# A nanobody against endoribonuclease YbeY

The target is endoribonuclease YbeY from the Parcubacteria group.

Target sequence: MIELEINNQTIFRVSTKKIISLLSLAQKQIKQKGQKNISLAFVSPIQIKKLNKIYRKKDEVTDVLSFEDDGASPELGEIIICVIRAQKQAREFKHSLEKEVLRLALHGYLHLSGYDHVKENEAVEMEALEEKLMHKFYAKN

Starting nanobody, numbered sequentially along the chain: QVQLVESGGALVQPGGSLRLSCAASGFEVEFTPMRWYRQAPGKEREWVAGMRAMSISTSYEDSVKGRFTISRDDARNTVYLQMNSLKPEDTAVYYCNVRTPEEYWGQGTQVTVSS

Co-folded model of the target and the binder:
């Protein structure tokens, strides 16, 4: 079961129920057992640029970051999304901002669950899983 | 350089309260998940509480839920652990911790709960 807490200081609005539904679908697909607590924050480009510099040593805006929690279960971690960057990507990919934010939330969740895309073969596997889950989610909704 | 300095540890009676402080330098607590750990004599260091950076959500080890509260003051670059209803089993050295991606620890502050 996915427990989600959202900190949203932006004007963007997304259904918490849709995010929980997508992440629950992903949890079932990867056979992750138990309750997992996830926090999600929507941040400015300035904020995520600072985070990216601190954690990735990249002084640039990015779309999503995740920070795993190494405390006791059920805490999984934090997903951080830059809505303005997601808007740019949604236009480039020719789909809605909501779909792009859901995709980024899914991406962050998979990272917190142990998936990685640093190596090319891992990136291909993770992207394929993301595409499968997004397709499955939108086929049902 | 990243530096963490804990303070506020003391001897208190059971049922008492303490507030621990972790003064940070070399990074901004606003942008960094912060954690408290403790180590009792003869035991391994164990996680106590955590605070996420941007979501500001908090989490706690089961034995301290409802008694301990983690918080931060971004202007002072300091993280706190408010400890209420203290029990003898809370006796430990308390450490703050950050991972960026390197892990840093403070030197610790001793909390002793005894009548």
């Amino acid at each position: 079961m996915i427990e989600l807490e959202i900190n949203n200081q932006t004007i963007f609005r997304v259904s918490t129920k849709k995010i929980i539904s997508l992440l629950s679908l992903a949890q079932k697909q990867i056979k992750q057992k138990g309750q997992k607590n996830i926090s999600l924050a929507f941040v400015s480009p300035i904020q995520i640029k600072k985070l990216n510099k601190i954690y990735r040593k990249k002084d640039e805006v990015t779309d999503v970051l995740s920070f795993e929690d190494d405390g006791a279960s059920p805490e999984l971690g934090e997903i951080i999304i830059c809505v303005i960057r997601a808007q740019k990507q949604a236009r480039e990919f020719k789909h809605s901002l909501e779909k792009e934010v859901l995709r980024l939330a899914l991406h962050g969740y998979l990272h917190l669950s142990g998936y990685d895309h640093v190596k090319e073969n891992e990136a291909v596997e993770m992207e394929a899983l993301e595409e499968k889950l997004m397709h499955k989610f939108y086929a049902k909704n | 350089q990243v530096q963490l300095v804990e303070s506020g540890g003391a001897l208190v009676q059971p049922g008492g309260s303490l507030r621990l402080s972790c003064a940070a330098s070399g990074f901004e607590v606003e942008f960094t998940p912060m954690r408290w750990y403790r180590q009792a004599p003869g035991k391994e260091r164990e996680w106590v509480a955590g605070m996420r950076a941007m979501s500001i959500s908090t989490s706690y080890e089961d034995s301290v839920k409802g008694r301990f509260t983690i918080s931060r003051d971004d202007a002072r670059n300091t993280v706190y652990l408010q400890m209420n209803s203290l029990k003898p089993e809370d006796t430990a050295v308390y450490y703050c911790n950050v991972r960026t991606p390197e892990e840093y620890w403070g030197q610790g502050t001793q909390v002793t709960v005894s009548s």

The structures and binding effects we discuss are all model predictions, and none should be taken as an experimental result.

## 1. F31L/S57V

Our first design, F31L/S57V, comes out level with the starting nanobody in the prediction. In CDR1, F31 rests against the target's helical residues Q47, K50, L51 and I54, and its backbone hydrogen-bonds to Y55. Leucine keeps K50, L51 and I54 but loses the rest. In CDR2, valine sits more snugly than serine against the target's E5 and S39. A loss and a gain may be cancelling, and we keep the starting sequence as the working design.

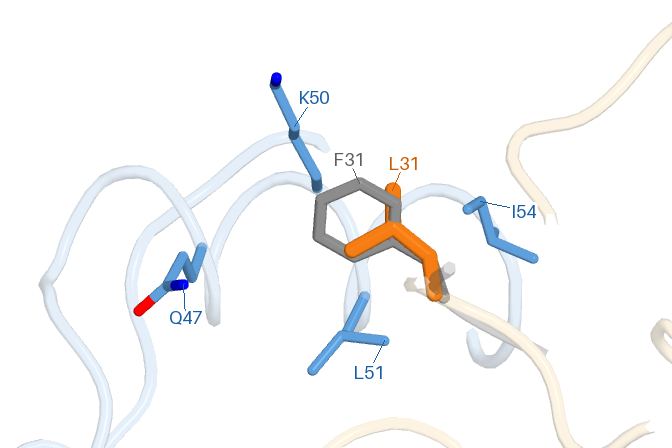
F31L beside the target's Q47, K50, L51 and I54, with the old side chain gray, the new one orange and target residues blue. Only one of the repeated predictions is pictured each time, with dashes for its possible hydrogen bonds; the text goes by what most predictions agree on, which may be fewer bonds.

## 2. F31V

F31V is disfavored by the calculation. The model cannot place this nanobody reliably, so we have no new contacts to inspect. Valine is hydrophobic but short and branched near the backbone, and it probably cannot reach across the helical patch that phenylalanine covers. F31 stays.

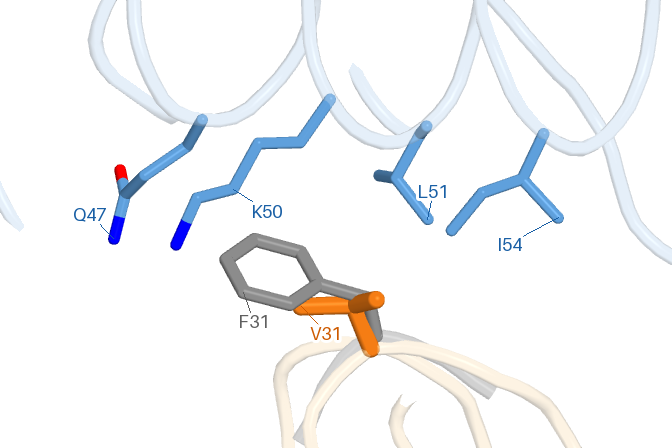
F31V with the target's Q47, K50, L51 and I54.

## 3. S59T

With S59T, in CDR2, the modelled interaction is essentially unchanged. Threonine lies against the target's E75, just as serine does. Elsewhere, framework W47 gains contact with the target's D70, while the binder's F31 loses I54 and its R52 loses a hydrogen bond to S39. The extra methyl group brings no net benefit, so we keep serine.

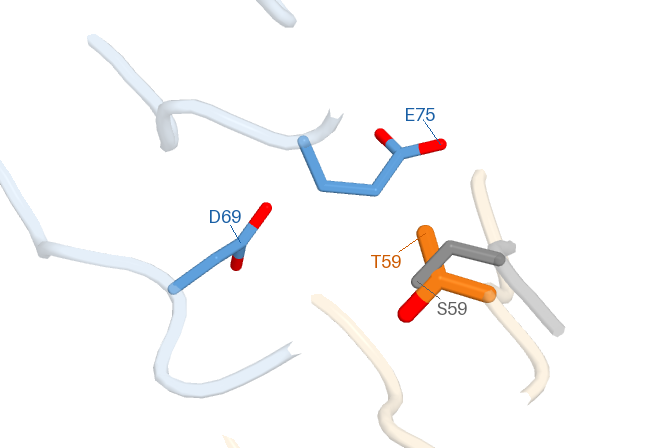
S59T with the target's D69 and E75.

## 4. R52Q

R52Q comes out far ahead in the prediction. This CDR2 arginine forms salt bridges with the target's D69 and E75, hydrogen-bonds to S39, and lies against G77 and E78. Glutamine keeps only the E78 contact. Around it, the binder's W47 reaches the target's S73, and its S57 gains a hydrogen bond to E5, although other contacts go, including the bridge from binder R99 to D70.

Why would giving up salt bridges help? The contacts alone don't settle it. Perhaps the long arginine crowds this spot, and a shorter, neutral side chain lets its neighbors seat better. R52Q joins the working design.

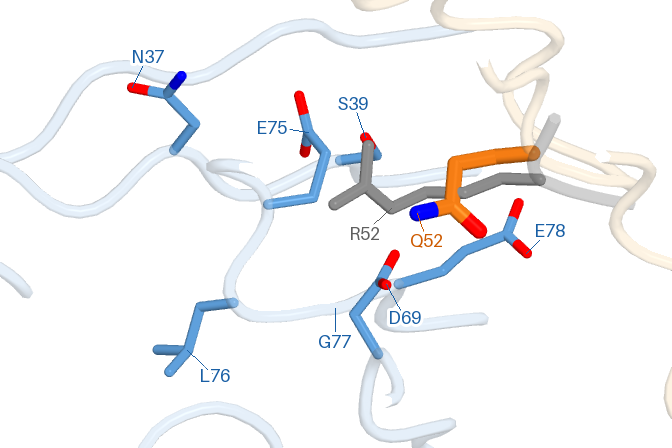
R52Q among the target's N37, S39, D69, E75, L76, G77 and E78.

## 5. S57A

The calculation is indifferent to S57A. In the working design, this serine hydrogen-bonds to E5 and S39 on the target's strands. Alanine has no hydroxyl and simply rests against E5, while the binder's S55 picks up a hydrogen bond to S39. That neighbor may be compensating. We leave S57 in place.

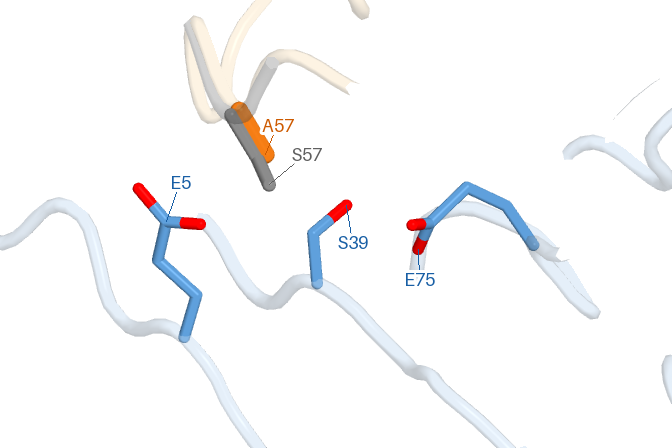
S57A with the target's E5, S39 and E75.

## 6. T32Y

With T32Y, the modelled interaction gets weaker. The CDR1 threonine only grazes the target's Y55, whereas tyrosine lies against both I54 and Y55. The binder's F31 trades Q47 for I54, and its R99 regains the bridge to D70. This looks like a fuller interface, so the contacts don't explain the setback. We set the change aside.

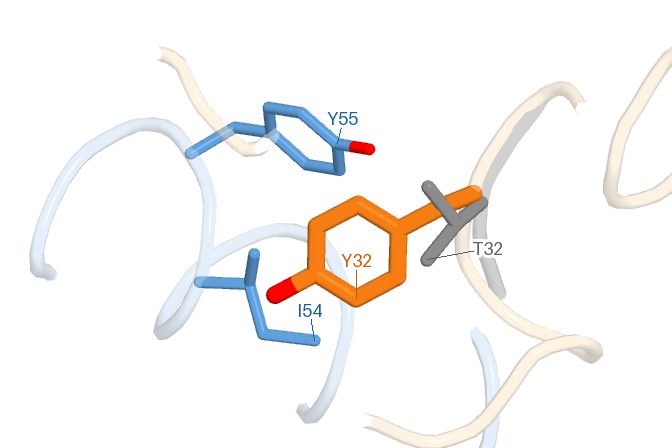
T32Y beside the target's I54 and Y55.

## 7. E102G

E102G makes no real difference to the prediction. Neither glutamate nor glycine holds a steady contact with the target from this CDR3 position, so the side chain probably has little to do with the interface. The working design keeps E102.

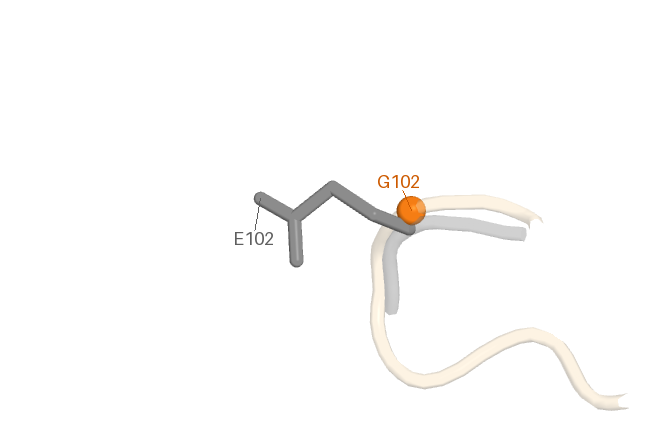
E102G, with no target residue near enough to be drawn.

## 8. E30D/T100D

E30D/T100D is heavily disfavored by the calculation. Beforehand, E30 in CDR1 just brushes the target's Q47, and T100 in CDR3 brushes I54 and Y55. Afterwards, the model finds no dependable arrangement for the complex. A carboxylate beside those largely nonpolar residues could be costly, and shortening residue 30 could disturb CDR1. We cannot separate the two effects, and we keep neither change.

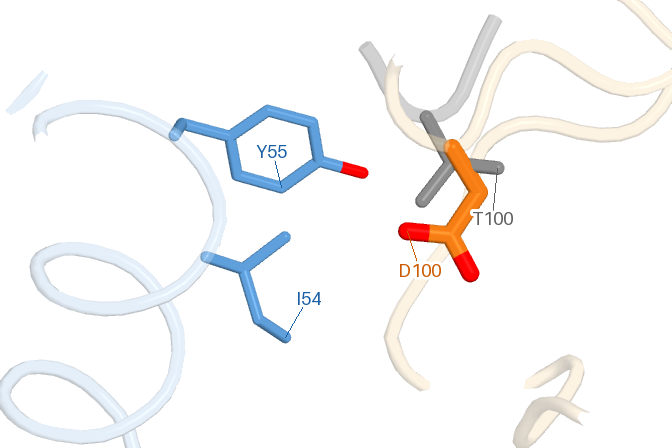
T100D with the target's I54 and Y55.

## 9. E28W

E28W comes out behind in the prediction. This CDR1 glutamate forms a salt bridge with the target's K50, and tryptophan finds no lasting contact in its place. The binder's R35 also loses its bridge to D70. New contacts from binder T32 to Y55 and binder P33 to F67 apparently fall short of repaying those losses. E28 stays.

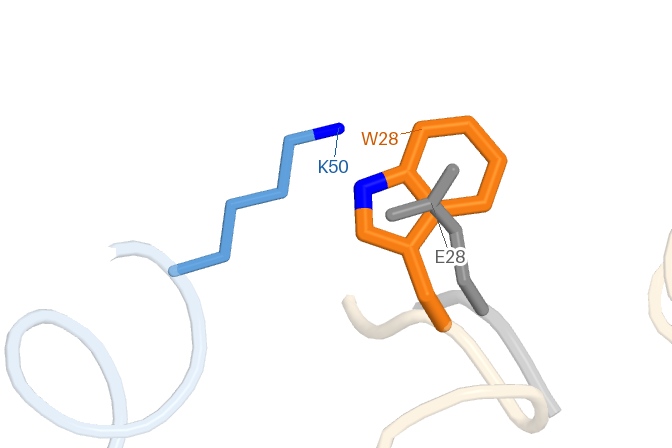
E28W beside the target's K50.

## 10. F31S/S57G

The modelled interaction gets much weaker with F31S/S57G, and the nanobody's placement becomes uncertain. We remove the ring that covers the target's Q47, K50 and L51, along with the hydroxyl that bonds to E5 and S39. Recall that valine at 31 is disfavored while alanine at 57 is tolerated. That makes F31S the likelier cause, though glycine may also loosen CDR2. We drop both changes.

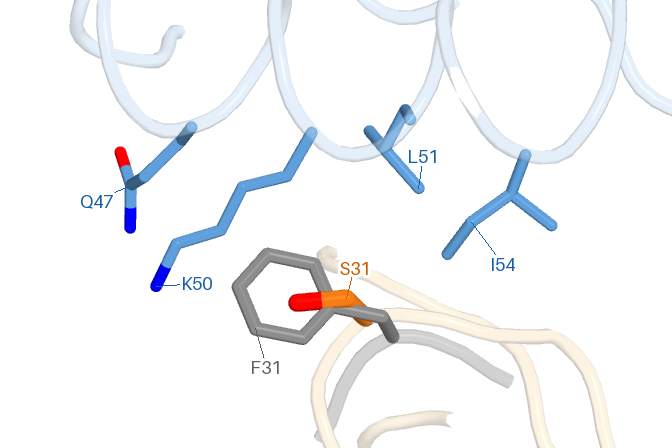
F31S with the target's Q47, K50, L51 and I54.

## 11. T58A/S59T

The calculation disfavors the CDR2 pair T58A/S59T. Alanine loses T58's faint contact with the target's E5, while residue 59 still meets E75. Framework W47 also loses contact with A72 and S73 in the target's loop. Since S59T alone is neutral, we might suspect T58A, but that comparison predates R52Q and cannot settle the matter. Neither change is carried forward.

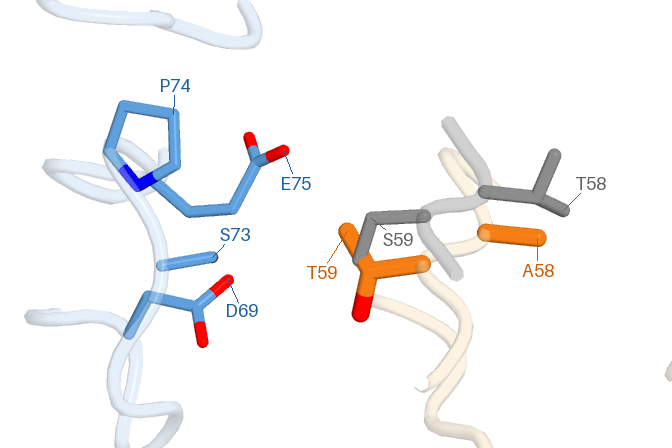
T58A/S59T with the target's D69, S73, P74 and E75.

## 12. P101R

P101R falls behind the working design in the prediction. The CDR3 proline lightly touches the target's I54, Y55 and K57. Arginine lies against K57, bringing like charges together. Repulsion is a plausible explanation, and losing proline's rigidity may add to the cost. We keep P101.

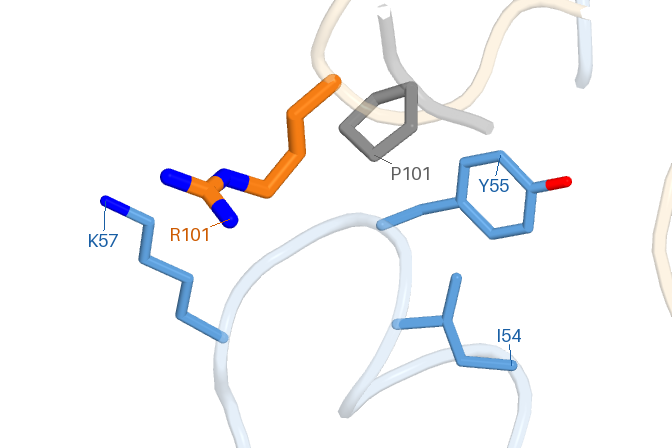
P101R with the target's I54, Y55 and K57.

## 13. T100G

T100G leaves the modelled interaction about where it is. Threonine's light contact with the target's I54 and Y55 shrinks to Y55 alone. Meanwhile, the binder's F31 reaches I54, its R99 touches D70, and its R35 switches salt-bridge partners from D70 to D69. The threonine side chain seems dispensable, but removing it gains nothing, so it stays.

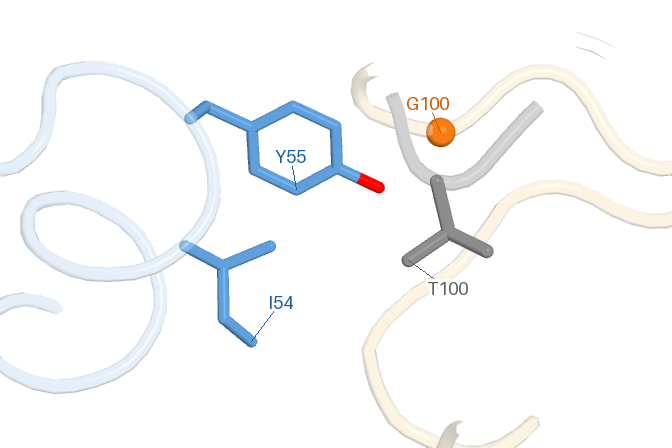
T100G beside the target's I54 and Y55.

## 14. T32Y/A53M

T32Y/A53M is favored by the calculation. In CDR2, A53 offers only a backbone hydrogen bond to the target's E78. Methionine keeps that bond and extends to L51, Y55 and F67, a hydrophobic cluster well suited to its flexible, nonpolar side chain. Y32 again lies against the target's I54 and Y55, where threonine hardly reaches, and the binder's R99 again bridges to D70.

T32Y alone comes out behind on this same background, so adding methionine is what turns the prediction around, probably by filling space that alanine leaves empty. Without a design carrying A53M alone, we cannot say whether tyrosine now helps. Both changes enter the working design.

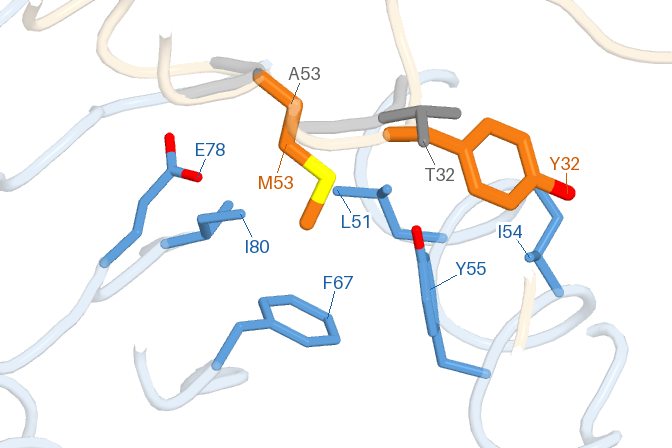
T32Y/A53M among the target's L51, I54, Y55, F67, E78 and I80.

## 15. S59Q

S59Q ties with the working design in the prediction. Glutamine meets the target's E75, as serine does. Elsewhere, the binder's E30 gains a hydrogen bond to Q47, and its E103 is no longer close to the like-charged D70. These shifts sound helpful but yield no net gain, and we keep S59.

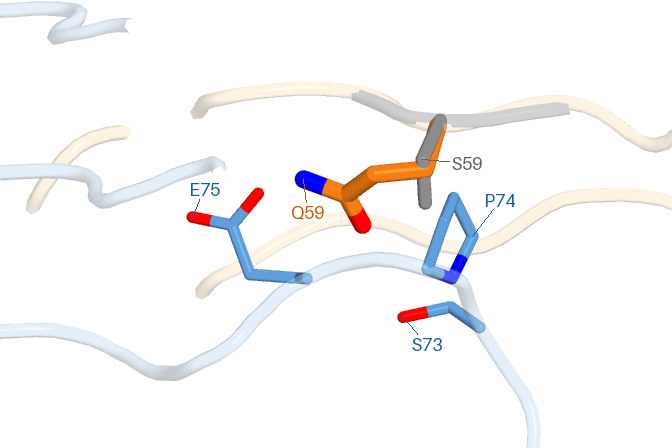
S59Q with the target's S73, P74 and E75.

## What this target wants from a binder

The best design overall carries T32Y/R52Q/A53M. It comes out far ahead of the starting nanobody in the prediction, and the model is confident about its interface.

Final sequence: QVQLVESGGALVQPGGSLRLSCAASGFEVEFYPMRWYRQAPGKEREWVAGMQMMSISTSYEDSVKGRFTISRDDARNTVYLQMNSLKPEDTAVYYCNVRTPEEYWGQGTQVTVSS

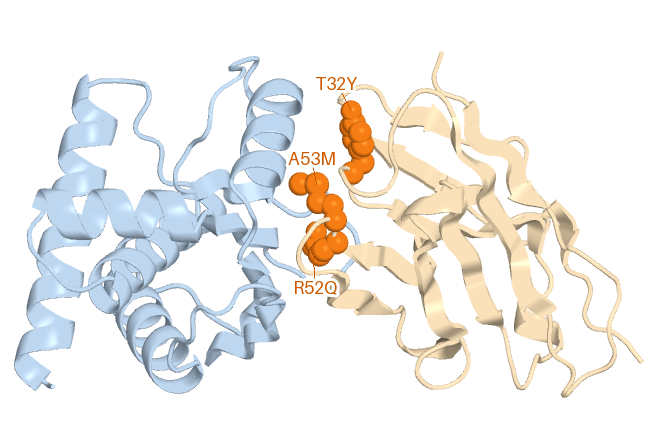
The whole final complex, with the target pale blue, the binder pale orange and the side chains that differ from the start as orange spheres.

The predictions favor hydrophobic cover over the target's L51, I54, Y55 and F67, supplied by the binder's F31, M53 and M54, with Y32 alongside. Position 31 appears to need a large nonpolar side chain, though leucine is tolerated together with S57V. Position 53 favors methionine over alanine, at least with Y32 present.

Along the target's strands, the favored design uses backbone hydrogen bonds from binder residues 53 to 55 to E78, with small polar S55 and S57 reaching S39 and E5. At binder position 52, neutral glutamine is strongly preferred to arginine, despite the acidic surroundings. Elsewhere, complementary charges remain: binder E28 pairs with K50, and binder R35 and R99 pair with D70. Framework W47 rests on the target's loop from A72 to P74.

The calculations argue against shrinking F31 to valine or serine, trading E28's charge for bulk, putting a positive charge at 101 beside the target's K57, or adding Y32 without M53. The pairs E30D/T100D and T58A/S59T are also disfavored. Binder positions 57, 59, 100 and 102 each tolerate some substitution, but changing them offers no predicted gain here.